# Side-chain replacements in a nanobody against a DUF3618 protein

The target is a DUF3618 domain-containing protein from Actinomycetes: MRSLGQGPVTGGEEDPRVTELRTAVSRLRRELAALRADFPDRATAEEELAALAAMTCEGVPEIPRLRGSLLVLAGAIGSMSALSGALRAVRAAVDLFGAPARRGQESRPRPDHSSDANSPRS

The starting binder is a nanobody (VHH): ELQLVESGGGLVQAGGSLTVSCAASGFTSSGGTAHWSRQAPGKERELVATINTYGRIHYADTVKGRFTISRDNAKNTLYLQMNSLKPEDTAMYYCARLGRMGYSSSYWGQGTQVTVSG

The two are predicted to dock like this:
């Protein structure tokens, strides 16, 4: 932990990977919305894209969440050739988060406050 | 209401095989995408495999070629056959159904522990 802690003034720059992901997700959301054909998993695709979009507004997303959402999205869209280019862009953007990096190591884990679990749990 | 109960976890040697299963009850399982996910100690839960209502299957790259998801609709049971297991596969394995808000809002079982030694 070593950043100069206080003024985020000049540090208002967004991580370029988050910017790229938001752009790719926005593109696919627009193309899906313009697609007139219905298909069985359309709602699943729309829901997963909304979740991805929300993640780009919450800081740097964690790779397992991104990979989970991508895999579900790919399964929902996979047979719709009209969307394949936009889906590849999302996949490429997600892959930016998985690249090994030698850049000074800034990742901050986002530990969960387990007091807010709505999922079923014993 | 939907209940998901995983079973079949245990200790296995590296290179070995294990099948975990998930019995669904209460709500029919034909209404959406089912999946297996796993969580290793200290890590976030990650998706492993999905199977949709029409039988379309996808795998995470880390397990592709080694793991097989399948479903028996007559028994309302989801399976994950795991071959060529590695210590990195050690995790709690959860079966799940997607919720209305995508993967992160899934309905989860309690999990079954798989531990790969050696």
């Amino acid at each position: 932990m070593r950043s100069l802690g206080q003024g985020p003034v000049t540090g208002g720059e967004e991580d370029p990977r988050v910017t790229e992901l938001r752009t790719a997700v926005s593109r696919l959301r627009r193309e899906l919305a313009a697609l007139r054909a219905d298909f069985p998993d359309r709602a699943t695709a729309e829901e997963e894209l909304a979740a991805l979009a929300a993640m780009t507004c919450e800081g740097v997303p964690e790779i397992p969440r991104l990979r989970g959402s991508l895999l579900v999205l790919a399964g929902a869209i996979g047979s719709m050739s009209a969307l394949s280019g936009a889906l590849r862009a999302v996949r490429a953007a997600v892959d930016l988060f998985g690249a090994p990096a030698r850049r000074g190591q800034e990742s901050r884990p986002r530990p969960d406050h387990s007091s807010d679990a709505n999922s079923p749990r014993s | 209401e939907l209940q998901l109960v995983e079973s079949g976890g245990g200790l296995v040697q590296a290179g070995g095989s294990l099948t975990v299963s998930c019995a669904a009850s209460g709500f029919t399982s034909s209404g959406g995408t089912a999946h297996w996910s796993r969580q290793a100690p200290g890590k976030e839960r990650e998706l492993v495999a999905t199977i949709n209502t029409y039988g379309r299957i996808h795998y995470a790259d880390t397990v592709k070629g080694r793991f097989t998801i399948s479903r028996d609709n007559a028994k309302n049971t989801l399976y994950l056959q795991m071959n060529s297991l590695k210590p990195e596969d050690t995790a709690m394995y959860y079966c799940a159904r997607l919720g209305r808000m995508g993967y992160s809002s899934s309905y989860w079982g309690q999990g079954t522990q798989v531990t790969v030694s050696g």

The site is mostly helical. Target G68, L71, V72, A74 and G75 form a nonpolar patch, with target P40 and D41 on a loop and acidic target E47 and E48 on another helical stretch. The binder engages it through CDR2, CDR3 and the framework.

Every structure and effect here is predicted, and none is measured. Numbering runs sequentially along each chain, not by an antibody scheme, and residues belong to the binder unless marked "target". Each mutant is made from the current lead, the best design so far, and compared with it.

## CDR2 and CDR3 along the helices

The binder with H58->Y and M101->I is a weaker predicted hit than the current lead. In CDR2, H58 rests on target L71 and G75, while M101 in CDR3 only grazes target E47 and A51. The mutant cannot be placed reliably, and the two effects cannot be separated.

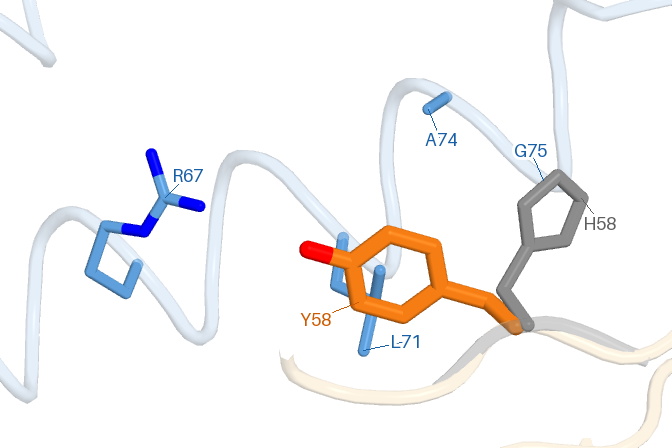
H58->Y near target L71, A74 and G75, with the old side chain gray, the new one orange and target residues blue. Dashes in these pictures mark polar contacts in a single prediction; some don't hold up in repeat predictions, and the text doesn't count them.

With H58->W alone, the mutant is predicted to underperform the current lead. No dependable binding arrangement emerges, but the larger ring may be too bulky for the space beside target L71 and G75.

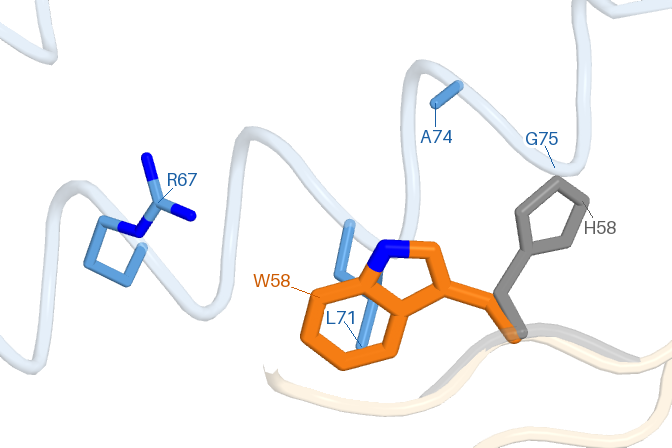
H58->W beside target R67, L71, A74 and G75.

The binder is changed by R56->I, with no net effect on predicted binding. Arginine skims target G75 and S79, and isoleucine skims only target G75, so little contact is at stake. R56 stays.

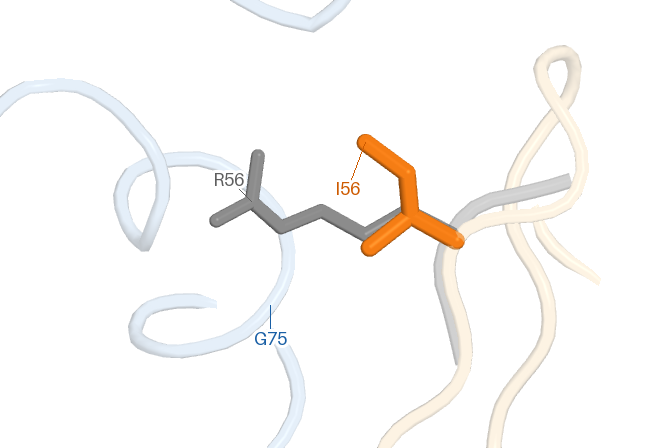
R56->I beside target G75.

The binder with H58->S and Y103->Q is a weaker computed hit than the current lead. In CDR3, Y103 lies against target G68 and hydrogen-bonds through its backbone to target E48. Removing both rings may cost packing, though the mutant's placement is too uncertain to tell.

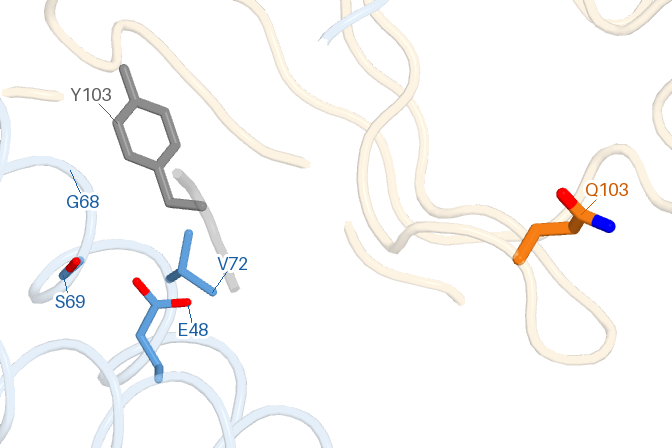
Y103->Q with target E48, G68, S69 and V72.

Pairing H58->Y with G102->Y gives a mutant expected to underperform the current lead. G102 lightly touches target E47 and E48. Added bulk at either position could disrupt the fit, but there is no trustworthy complex to inspect.

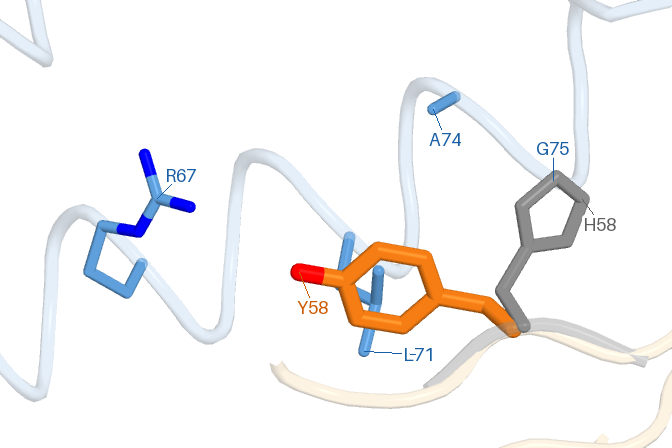
H58->Y with target R67, L71, A74 and G75.

The binder is changed by Y103->N, and predicted binding is impaired. The new contacts are uncertain, but this single replacement suggests that a small amide cannot stand in for the ring against target G68. The starting design remains the current lead.

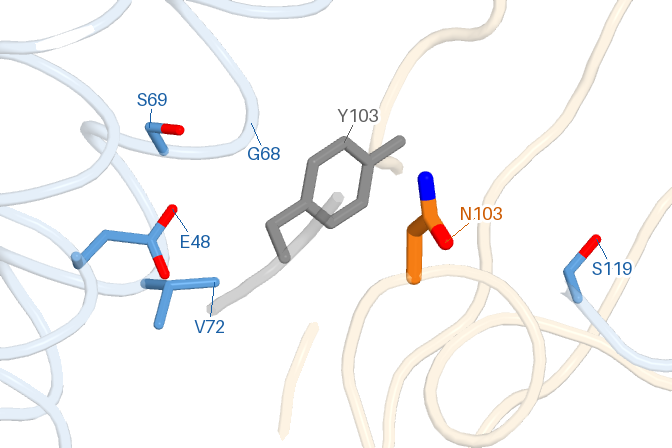
Y103->N near target E48, G68, S69 and V72.

## CDR2 at the target's loops

The binder with N52->S and Y54->E is a far stronger predicted hit and becomes the current lead. Before, N52 hydrogen-bonds to target D41 and Y54 leans on target P40. Now S52 sits against target G75 and bonds to its backbone, while E54 keeps the contact with target P40 and hydrogen-bonds to target S79.

Nearby, T53 gains backbone and side-chain hydrogen bonds to target D41, and T50 meets target L71. This network plausibly outweighs the repulsion between E54 and target D41, although the mutant does not separate the two contributions.

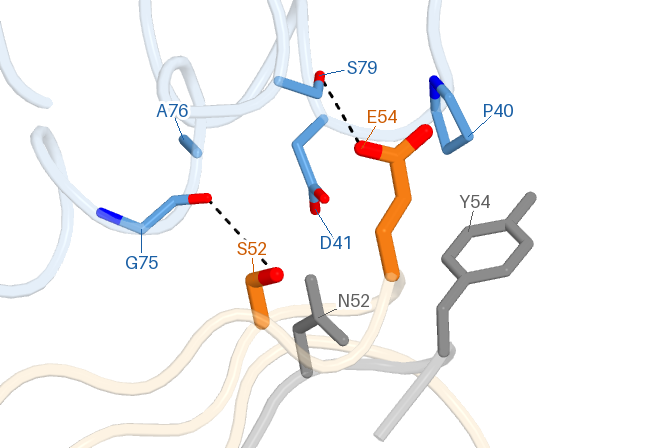
N52->S and Y54->E among target P40, D41, G75 and S79.

With E54->H, the mutant is predicted to underperform the current lead by a wide margin. Histidine still contacts target P40 and removes the charge repulsion, and S52 gains a hydrogen bond to target D41. However, T53 loses its bonds to that aspartate, suggesting that glutamate helps position its neighbour.

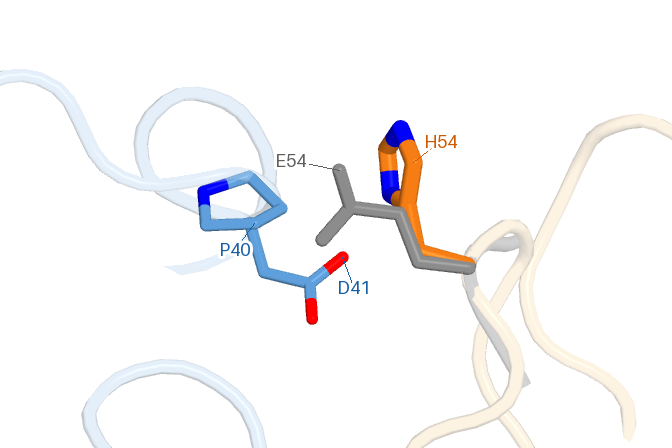
E54->H beside target P40 and D41.

## CDR3 and the nonpolar patch

The binder is changed by Y103->N, now with S52 and E54 in place. What follows is a large predicted impairment of binding. Where tyrosine holds target E48 and G68, asparagine keeps no lasting contact, and the binder shifts. The ring probably acts as an anchor.

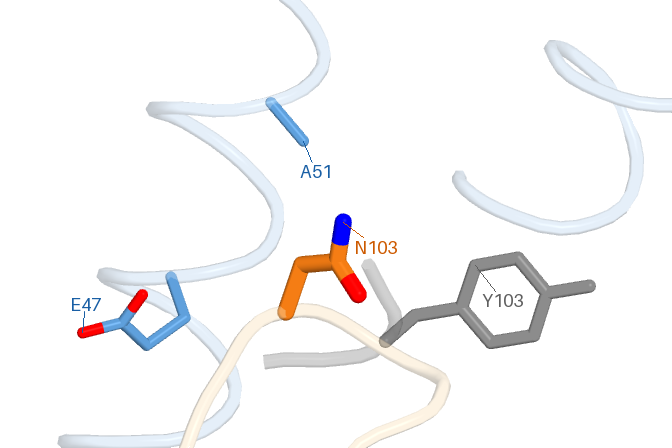
Y103->N with target E47 and A51.

The binder with R100->P is a stronger modelled hit and takes over as the current lead. Both residues merely brush target E47, so contacts do not explain the gain. Proline restricts the backbone and might steady CDR3.

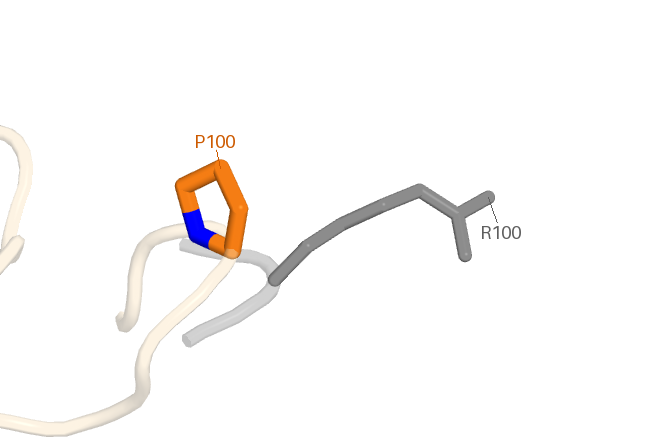
R100->P, with no target residue near enough to draw.

With H58->V, the mutant is predicted to outperform the current lead and replaces it. Histidine at this stage contacts target L71 and A74, and so does valine. A compact hydrophobic side chain may suit this nonpolar surface better, even though T50 loses its packing against target L71, and S52 against target G75.

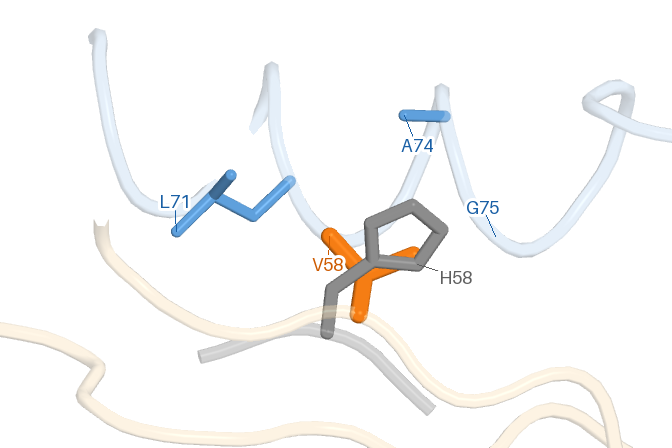
H58->V beside target L71, A74 and G75.

The binder is changed by T50->Y and Y103->H, and computed binding falls sharply. Y50 presses on target V72 and G75, where threonine only grazes the helix. But H103 just skims target E47, giving up tyrosine's backbone bond to target E48 and its packing across target G68, S69 and V72. L98 also leaves target V72. The CDR3 losses are a likely cause, though Y50 may contribute.

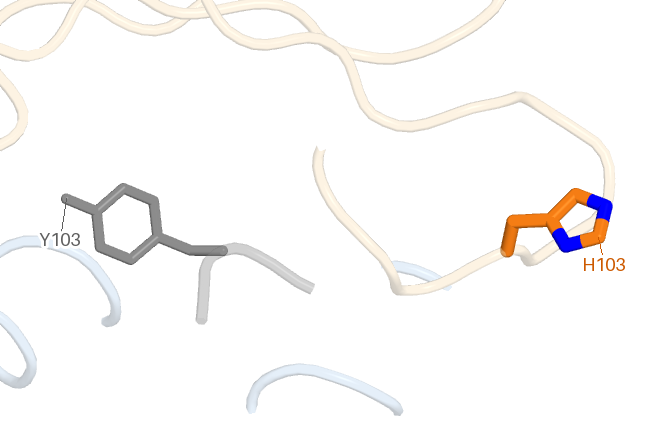
Y103->H, with no target residue within drawing distance.

The binder with G102->I is a far weaker predicted hit than the current lead. Glycine's faint contacts with target E47 and E48 disappear, and neighbouring Y103 loses its hold on target E48, G68 and V72. Glycine may permit a loop shape that a branched side chain cannot adopt.

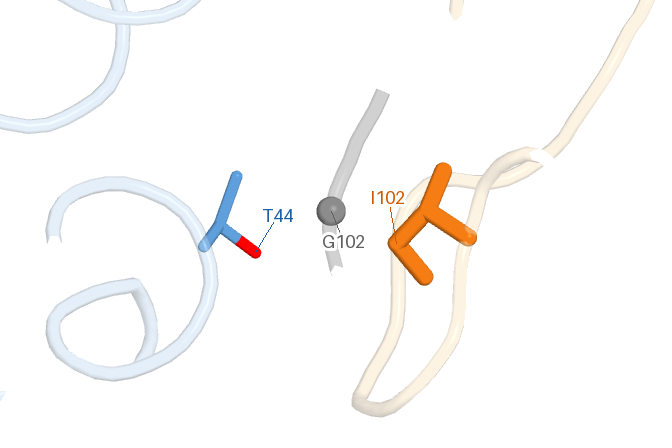
G102->I with target T44.

## Around target D41, E47 and S79

With S52->N, restoring the starting residue, the mutant is predicted to underperform the current lead greatly. Serine by now hydrogen-bonds to target D41. Asparagine does too, while adding packing there and a bond to the backbone of target G75. These contacts do not explain the loss; perhaps the larger side chain strains the loop.

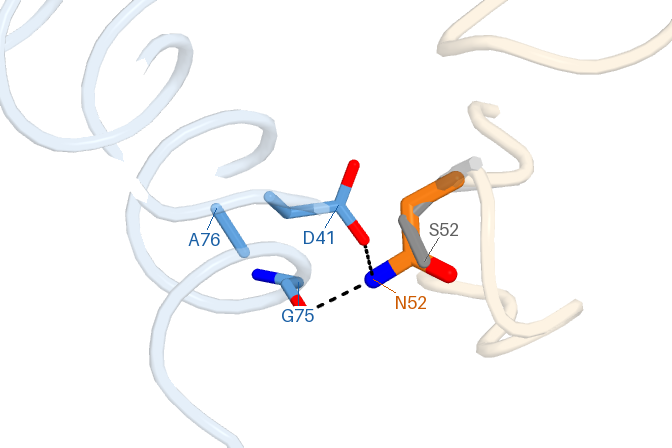
S52->N among target D41, G75 and A76.

The binder is changed by M101->R, and no net effect on binding is expected. Methionine brushes target E47 and A51. Arginine only grazes target E47, forming no salt bridge despite the opposite charge, and M101 stays.

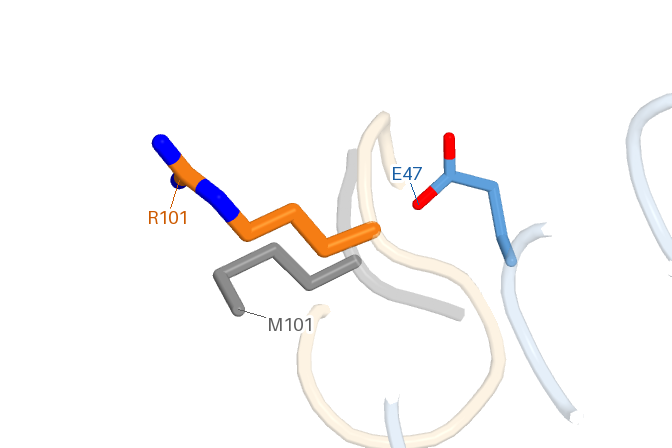
M101->R beside target E47.

The binder with R56->H is predicted to be a comparable hit to the current lead. Arginine now lies along target G75, G78 and S79, and histidine covers the same residues, which may explain the tie. R56 is retained.

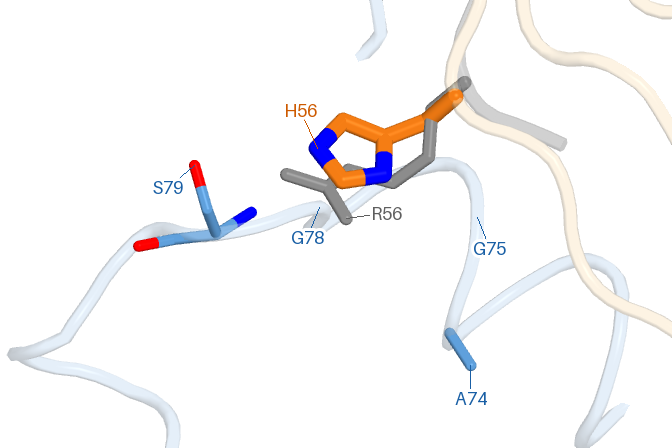
R56->H near target G75, G78 and S79.

## The whole interface

The best design overall carries N52->S, Y54->E, H58->V and R100->P. It is predicted to bind far better than the start, with a confidently modelled interface.

Its sequence is: ELQLVESGGGLVQAGGSLTVSCAASGFTSSGGTAHWSRQAPGKERELVATISTEGRIVYADTVKGRFTISRDNAKNTLYLQMNSLKPEDTAMYYCARLGPMGYSSSYWGQGTQVTVSG

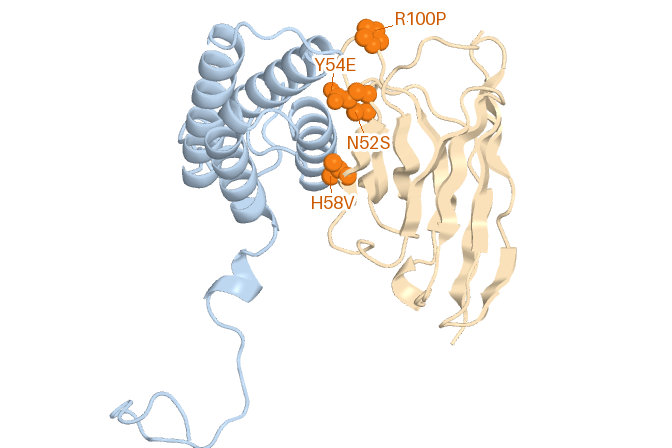
The final complex, with the target pale blue, the binder pale orange and side chains that differ from the start as orange spheres.

At the target's P40 and D41 loop, the predictions favor small, polar S52 and hydrogen-bonding T53, with glutamate at 54 despite the nearby like charge. On the nonpolar patch they favor compact, hydrophobic V58 and aromatic Y103, whose backbone also reaches target E48. L47 and L98 add packing there, though they, like T53, are never varied.

Within CDR3, the predictions favor proline at 100 and glycine at 102, while positions 56 and 101 tolerate the single replacements tried. They argue against asparagine at 52, histidine at 54, large aromatics at 58, bulk at 102 and giving up the tyrosine at 103.